# Nanobody designs against a fungal EH domain

The target is the EH domain of Increased rDNA silencing protein 4 from Pyricularia oryzae.

Target sequence: ERRRYEALWASNRGLLLPPKDGGVGQQHQQQQPEDLVANVVVRDLWSRSRLPHDELAEVWDLVDLGRRGSLSKEEFVVGMWLIDMRLRGRKIPPRVSQSVWDSVKGL

Starting nanobody, numbered sequentially along the chain: EVQLVESGGGLVQPGGSLRLSCAASGFTGFIYMMGWFRQAPGQEREFVALIKGYNGRADYEDSAKGRFTISRDNAKNTVYLQMNSLKPEDTGVYFCAATVAFGRGRGEYDYWGQGTQVTVSS

Modelled complex:
């Protein structure tokens, strides 16, 4: 499961992202958005689960720690895990525990 | 046709209160997020408050915390901004905004109203 989530992240990172910092003074930094998955890409991928959009929005808000319109690798992987939990009939938790975040740290 | 219509702006003395309303019409689906922005003359439009559609959770810019309250009436598809303890710095045109797509940043809204003027002056 984790390997599958990582493969999806790798295939979609950097797509449809603007240059880092949106052109403000750091237009020339090449710390590339390729390490992030854009919200548009995530919305497309997660809609394939056929879960209701309000549940997908809930998952997004649970994992979007940076509040920047994109997800890091760790955030994306946890989001995919929450979607898989929901598809198996489990309830989306009100928060993601620190132990879950620790388990994906360093990916 | 999607429309956002603001109302409730006006002239108020410092320390006063106003309640802004934003009526949303023409949306055919789930509205992920609605928000309020303001723009003073010569300034960039800035975020004031947002409210999430699925759980009603609100977020505020720092200067609004404790003074402003955003709320939503889902039956009327209307969002409110209760503004208390108003200051001259709160003067500006207040815009309502909405998006149907999750994952938007707080400045990334698809639909915008025309704005309502708020003036805080003695």
């Amino acid at each position: 499961e984790r390997r599958r989530y990582e493969a999806l992240w790798a295939s979609n990172r950097g797509l449809l992202l603007p240059p880092k910092d949106g052109g403000v003074g750091q237009q020339h930094q090449q710390q590339q958005p390729e390490d992030l998955v854009a919200n548009v890409v995530v919305r497309d991928l997660w809609s394939r689960s056929r879960l209701p959009h309000d549940e997908l929005a809930e998952v997004w808000d649970l994992v979007d720690l940076g509040r920047r319109g994109s997800l890091s690798k760790e955030e994306f992987v946890v989001g995919m895990w929450l979607i898989d939990m929901r598809l198996r009939g489990r309830k989306i938790p009100p928060r993601v525990s620190q132990s879950v975040w620790d388990s994906v740290k360093g990916l | 046709e999607v429309q956002l219509v603001e109302s409730g702006g006006g002239l108020v003395q410092p320390g006063g209160s106003l309640r802004l309303s934003c009526a949303a019409s023409g949306f055919t689906g789930f509205i992920y997020m609605m928000g309020w922005f303001r723009q003073a003359p010569g300034q960039e439009r800035e975020f004031v408050a947002l409210i999430k559609g699925y759980n009603g959770r609100a977020d505020y810019e720092d200067s609004a915390k404790g003074r402003f309250t955003i709320s939503r009436d889902n039956a009327k598809n209307t969002v409110y901004l209760q503004m208390n303890s108003l200051k001259p710095e709160d003067t500006g045109v207040y815009f309502c905004a909405a998006t149907v797509a999750f994952g938007r940043g707080r400045g990334e809204y698809d639909y915008w109203g025309q704005g309502t003027q708020v003036t805080v002056s003695s």

All structures and binding effects described here are computed predictions, not measurements.

## F30→G + A101→L

Binder F30 in CDR1 rests on target D54, and binder A101 in CDR3 on target R43. What happens with glycine and leucine in their places?

Prediction: The design is predicted to bind far better and becomes the parent sequence. G30 only grazes target R43 and H53, L101 meets target V40, and binder V100 gains packing and a backbone hydrogen bond with R43. Leucine may suit the nonpolar valine, and losing the ring may ease the fit, but the two effects cannot be separated.

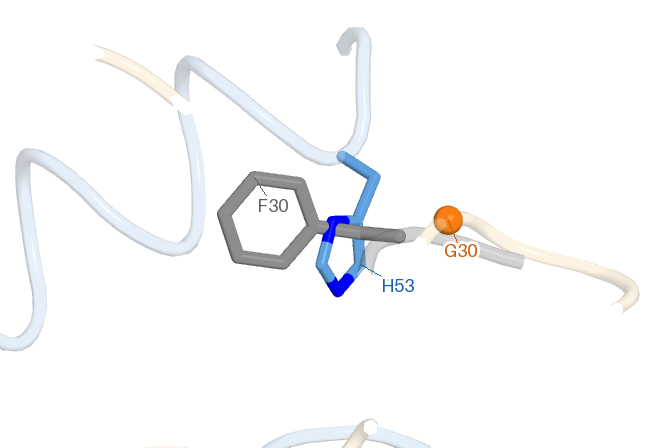
F30→G near target H53, with the old binder laid onto the new pose; old side chains are gray, new ones orange and target residues blue. These views use one predicted model apiece and draw its polar contacts as dashes; the text counts only contacts that most of the models share.

## G30→F + L101→F

Binder G30 grazes target R43 and H53, while L101 lies against target V40. How does phenylalanine fare at both positions?

Prediction: Predicted affinity is lower. F30 contacts target H53, D54 and A57, F101 trades target V40 for R43, and binder V100 loses its hold on R43. The new ring contacts apparently do not repay those losses.

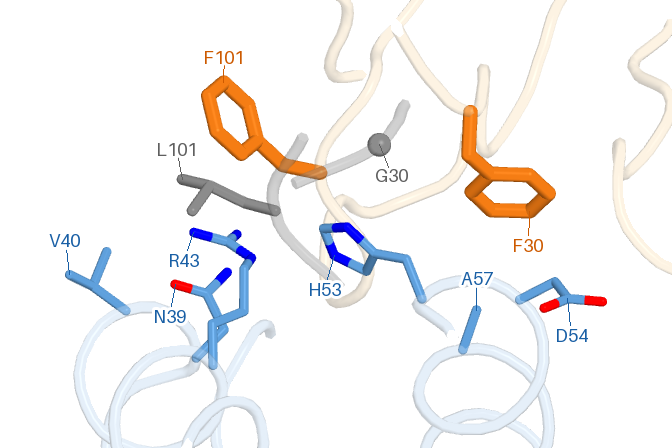
G30→F + L101→F with target N39, V40, R43, H53, D54 and A57.

## F102→V

Binder F102 in CDR3 nestles among target R43, H53, L56, A57 and W60, its backbone hydrogen-bonded to N39. What does valine do here?

Prediction: This is a slightly poorer predicted binder. V102 keeps most of those neighbours but misses target L56, and its backbone bond moves to R43. Binder L101 also leaves target V40. The smaller side chain probably fills this largely nonpolar patch less fully.

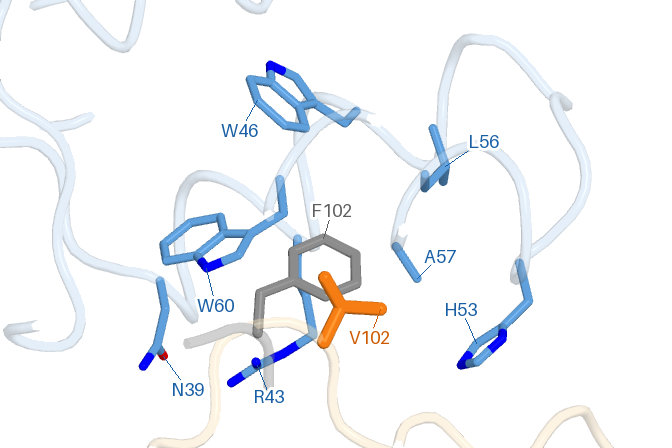
F102→V among target residues including R43, L56 and W60.

## G30→T + K52→Y

Binder G30 skims target R43 and H53, and K52 in CDR2 forms a salt bridge with target D61. What follows from threonine and tyrosine?

Prediction: The design is predicted to bind worse. T30 hydrogen-bonds to target D54, but Y52 only brushes target D61 and R67, and binder Y54 loses its packing against target D54 and A57. Giving up the charge pair is a plausible part of the cost.

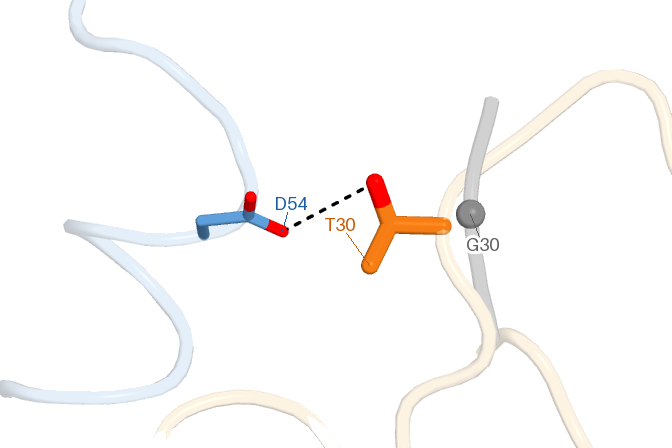
G30→T beside target D54, with the old binder laid onto the new pose.

## R57→N

Binder R57 in CDR2 has no lasting contact with the target. Does asparagine change anything?

Prediction: Predicted affinity is about the same, and the parent sequence stays. N57 finds no steady partner either, which suggests that this charge matters little.

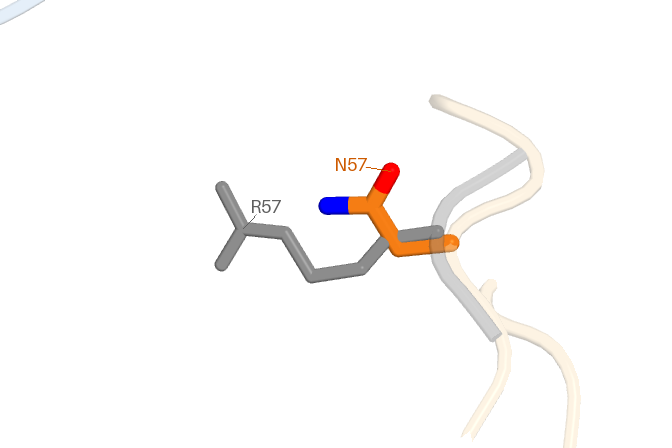
R57→N, with no target residue near enough to draw.

## G30→L + I31→H

Binder G30 lightly touches target R43 and H53, and its neighbour I31 just reaches H53. What is the effect of leucine and histidine?

Prediction: The result is a far poorer predicted binder. Neither new residue holds a contact, and the pose shifts, parting binder V100 from target R43 and binder L101 from target V40. The altered CDR1 may no longer fit the parent's pose.

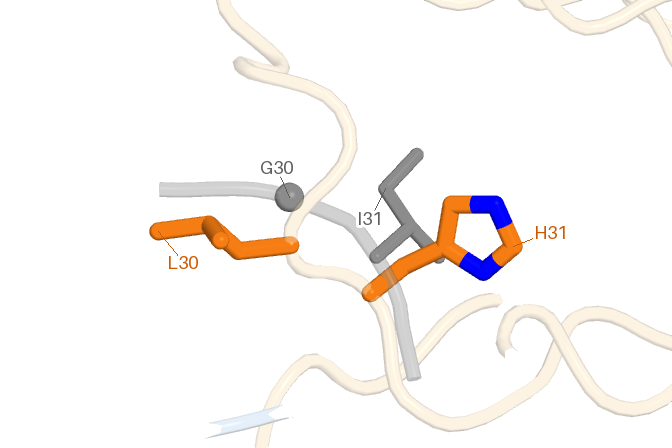
G30→L + I31→H, with the old binder laid onto the new pose and no target residue in drawing range.

## G30→H + G103→I

Binder G30 brushes target R43 and H53, while G103 in CDR3 brushes target W60, D64 and G69. What if they become histidine and isoleucine?

Prediction: Predicted affinity is far lower. No reliable pose emerges, so new contacts cannot be read. One or both sites may need glycine's small size or backbone freedom.

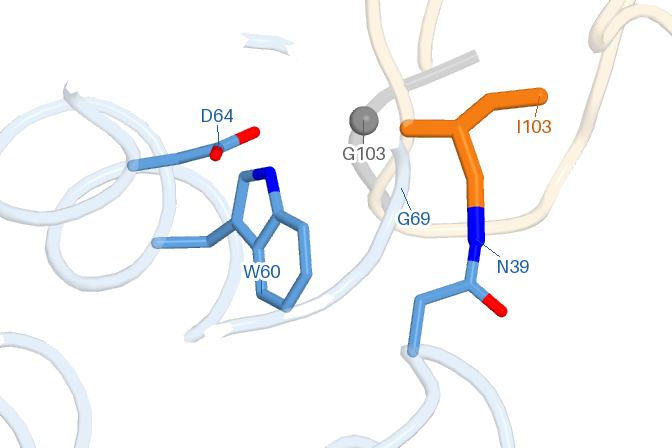
G103→I with target N39, W60, D64 and G69.

## T28→R + F102→T

The backbone of binder T28 in CDR1 hydrogen-bonds to target R43, and F102 occupies the patch around target L56 and W60. How do arginine and threonine compare?

Prediction: This design is predicted to bind far worse, and its placement is uncertain. A positive charge near target R43 or a polar group in the nonpolar patch could be responsible, though no contacts confirm either.

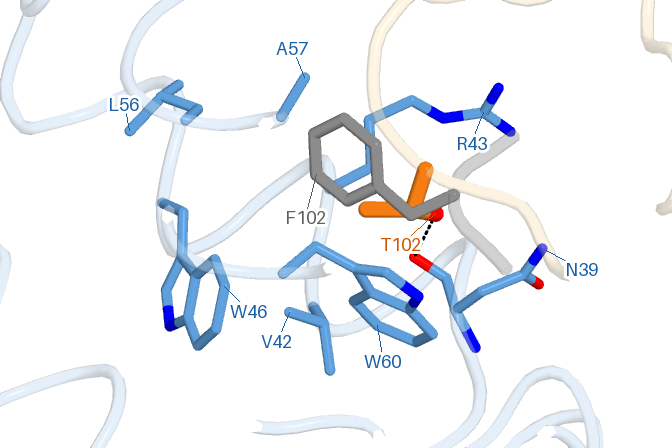
F102→T with target residues including W46, L56 and W60.

## G30→F + F102→P

Binder G30 skims target R43 and H53, and F102 contacts both, along with target L56, A57 and W60. What comes of phenylalanine at 30 and proline at 102?

Prediction: Predicted affinity is much lower. F30 leans on target H53 and D54, while P102 reaches only target N39 and W60. Binder Y32 also loses its hydrogen bond and packing with target D61, so the harm may extend beyond the replaced sites.

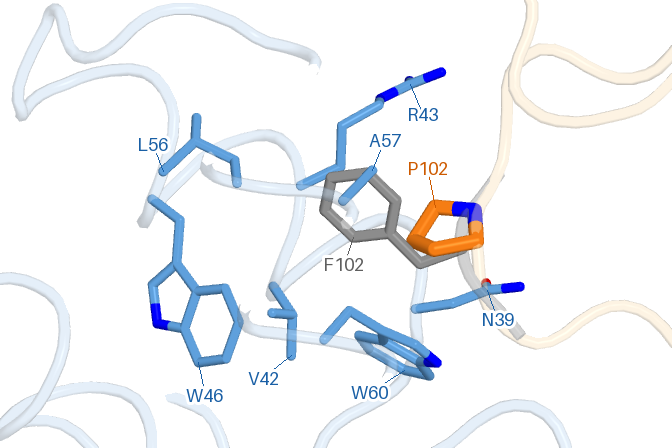
F102→P with target residues including N39, R43 and W60.

## G30→S + F102→P

Binder G30 sits at the edge of target R43 and H53, and F102 spans the target's L56 and W60 patch. What if serine at 30 accompanies the proline?

Prediction: This too is a far poorer predicted binder. There is no dependable pose to explain the loss, but a smaller residue at 30 does not rescue the combination.

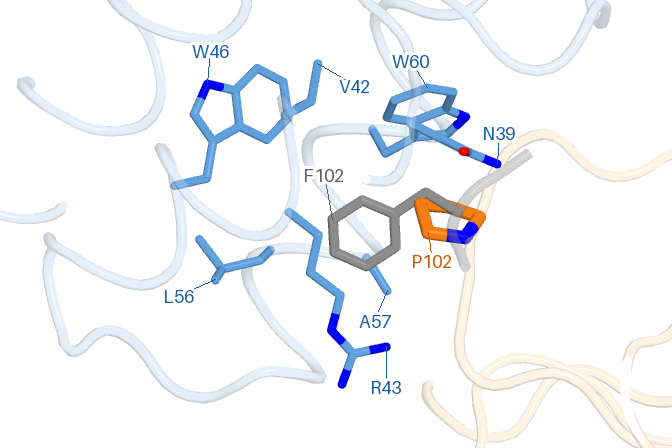
F102→P near target residues including W46, L56 and W60.

## T28→Q

Binder T28 hydrogen-bonds to target R43 through its backbone. How does glutamine fare?

Prediction: Predicted affinity is essentially unchanged, and the replacement is not kept. Q28 makes the same bond, as is reasonable for a contact that uses no side-chain atoms.

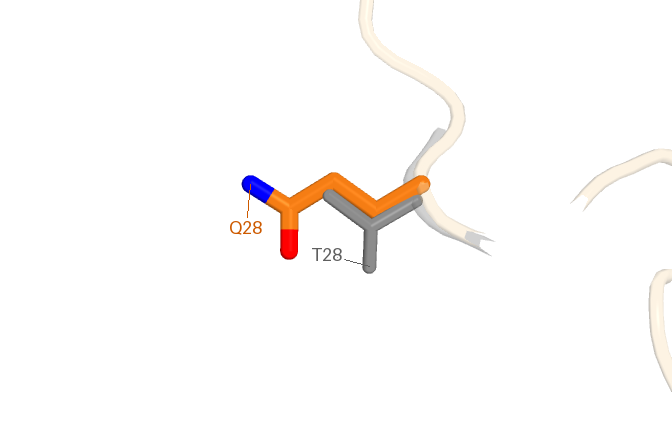
T28→Q, with no target residue close enough to show.

## V100→T + G107→D

In CDR3, binder V100 lies against target R43 and bonds to it through the backbone, while binder G107 has no steady partner. What do threonine and aspartate bring?

Prediction: The design is predicted to bind better and is the new parent sequence. T100 hydrogen-bonds to target R43 and, by its backbone, to target H53, while binder L101 adds contact with R43. Threonine keeps valine's branched shape and offers arginine a hydroxyl, a likely benefit. D107 makes no lasting contact, though it may contribute indirectly.

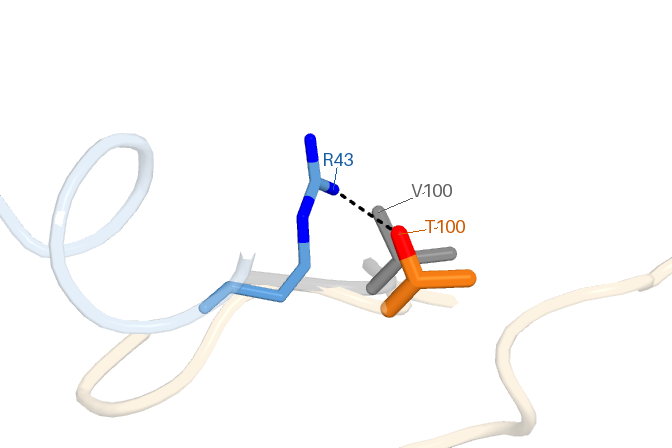
V100→T beside target R43.

## L101→W + F102→W

Binder L101 touches target V40 and R43, and F102 sits in the target's L56 and W60 patch. What happens with tryptophan at both?

Prediction: Predicted affinity is far lower. The rings spread further, W102 reaching target V42 and W46, but binder T100 loses its hydrogen bond to target R43, and binder R57 nears the like-charged target R67. The extra bulk may disturb polar pairings worth more than the added packing.

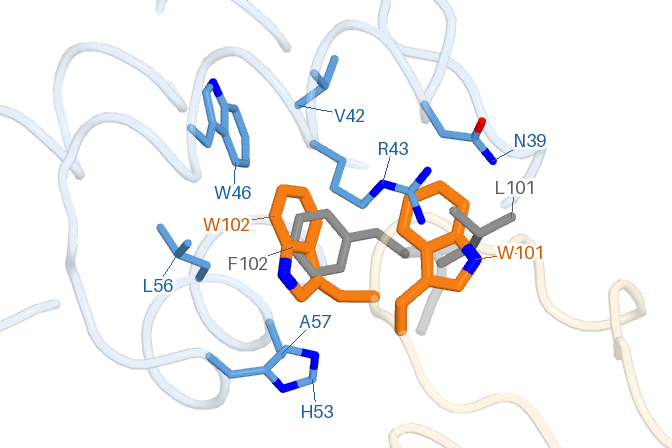
L101→W + F102→W with target residues including N39, V42, R43 and W46.

## G53→I + F102→P

Binder G53 in CDR2 grazes target D54, and F102 contacts target R43, H53, L56, A57 and W60. How do isoleucine and proline perform?

Prediction: The design is predicted to bind about as well as the parent sequence, which stays. I53 has no steady contact, P102 keeps only target W60 and the backbone bond to N39, and binder L101 gains contact with N39. The contacts do not explain why losing the ring is tolerated, but they show that it is not always required.

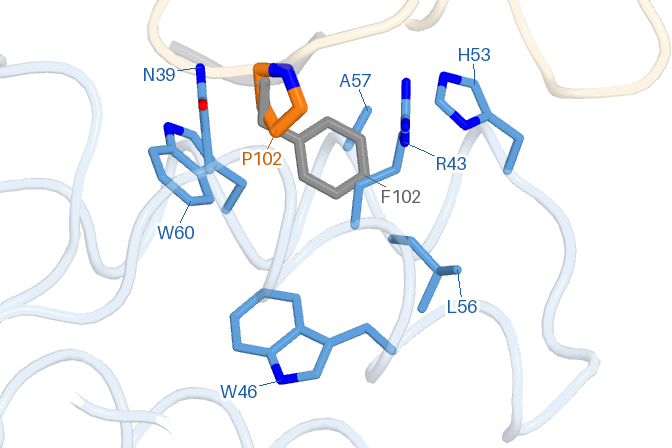
F102→P among target residues including N39, H53 and W60.

## G29→S + G30→F

Binder G29 and G30 both lightly touch target H53. What is the effect of serine and phenylalanine?

Prediction: The pair gives a far poorer predicted binder. S29 hydrogen-bonds to target R43 and F30 rests on target H53 and D54, but binder F102 loses target H53 and L56. A bulkier CDR1 may gain its contacts at the expense of CDR3.

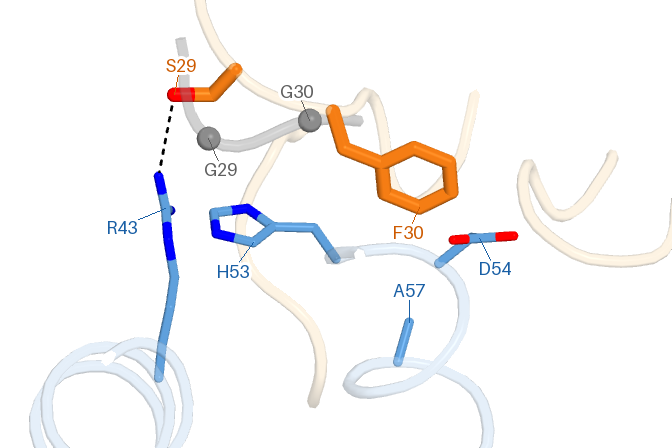
G29→S + G30→F with target R43, H53, D54 and A57.

## I31→Q + Y32→R

Binder I31 skims target H53 and D54, while Y32 lies against target A57 and D61 and hydrogen-bonds to the latter. What if they become glutamine and arginine?

Prediction: The design is predicted to bind worse. Q31 makes a backbone bond to target D54, but R32 settles on target H53 without pairing with an acid. Binder Y54 also loses target A57 and D61. The loss of tyrosine contacts around D61 is the likely cost.

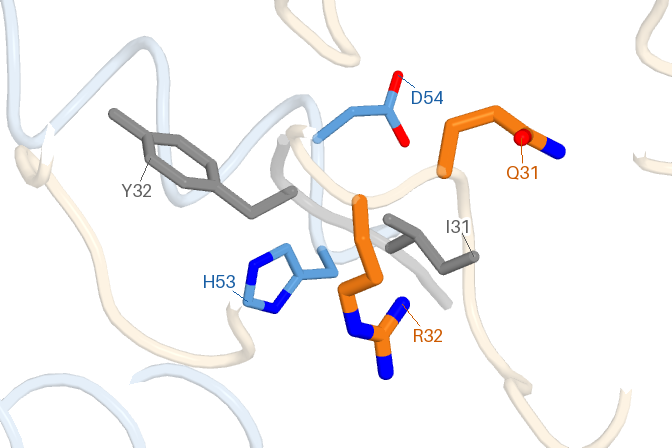
I31→Q + Y32→R near target H53 and D54, with the old binder laid onto the new pose.

## G29→S + F102→L

Binder G29 grazes target H53, and F102 covers the target's L56 and W60 patch with a backbone bond to N39. How do serine and leucine fare?

Prediction: Predicted affinity is much lower. S29 has no steady partner, and L102 misses target W60 and moves its backbone bond to R43. Binder T100 loses its bond to R43, and binder K52 and R104 approach the positive target R67 and R43. These shifts may explain the drop, though neither replacement is isolated.

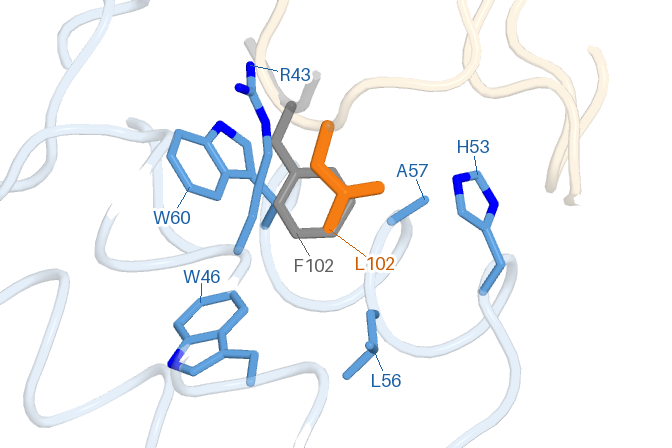
F102→L with target residues including R43, L56 and W60.

## G53→M

Binder G53 makes only glancing contact with target D54. What does methionine do there?

Prediction: This is a slightly better predicted binder, and it becomes the parent sequence. M53 likewise only grazes target D54, so the contacts leave the small gain unexplained.

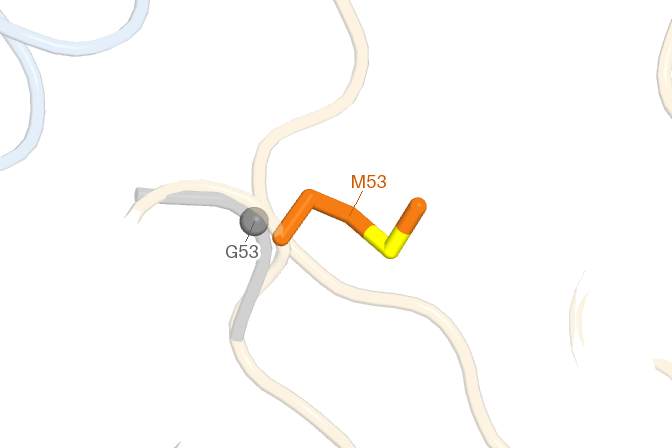
G53→M, with no target residue near enough to draw.

## Y32→R + L101→W

Binder Y32 engages target A57 and D61, and L101 rests on target V40 and R43. What follows from arginine and tryptophan?

Prediction: The design is predicted to bind far worse, with no trustworthy pose. Both replacements appeared in earlier unfavorable pairs, so losing the tyrosine and crowding CDR3 may each contribute.

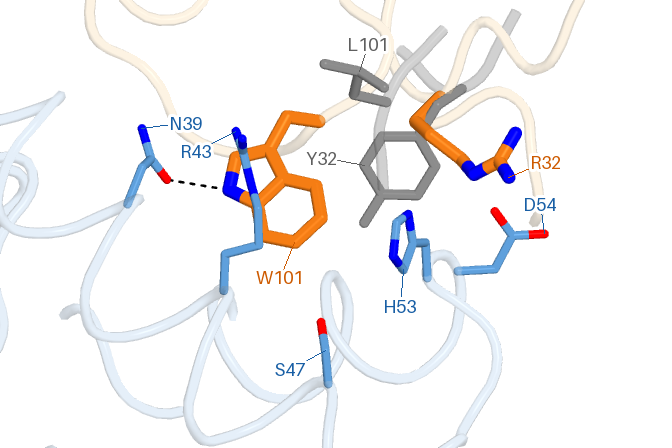
Y32→R + L101→W near target N39, R43, S47, H53 and D54, with the old binder laid onto the new pose.

## F30→G + G53→M + V100→T + A101→L + G107→D

The best design carries these replacements. It is predicted to bind far better than the starting nanobody, with moderate confidence in the modelled interface.

Final sequence: EVQLVESGGGLVQPGGSLRLSCAASGFTGGIYMMGWFRQAPGQEREFVALIKMYNGRADYEDSAKGRFTISRDNAKNTVYLQMNSLKPEDTGVYFCAATTLFGRGRDEYDYWGQGTQVTVSS

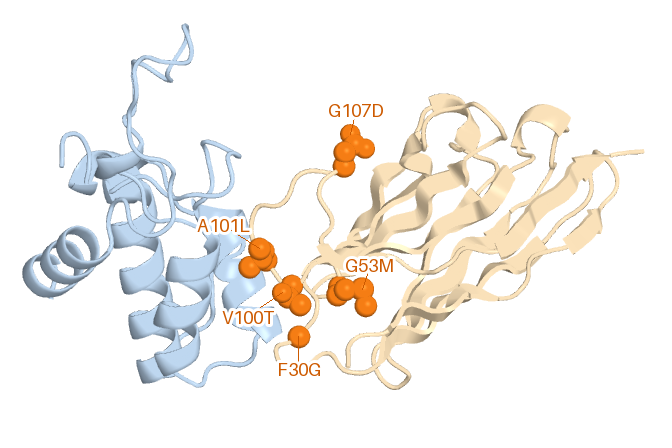
The final complex, with the target pale blue, the binder pale orange and side chains that differ from the start as orange spheres.

## What does this target want from a binder?

The predictions favor a polar grip on target D61, with hydrogen bonds from binder Y32 and Y54 and a salt bridge from binder K52. Both tyrosine rings also cover target A57.

In CDR3, they favor a small hydrogen-bonding threonine at 100 for target R43, and a medium aliphatic leucine at 101 for target V40 and R43. Phenylalanine at 102 suits the patch around target L56, A57 and W60, although valine costs little and proline is tolerated in one combination. In CDR2, methionine at 53 adds a slight predicted benefit.

The predictions also favor glycines at binder 29 and 30, where the final G29 backbone bonds to target H53. Every design that replaces either has lower predicted affinity, though always alongside another replacement. They argue against bulk there, large rings at 101 and giving up the partners of target D61. Added contacts are a poor trade when they displace existing ones.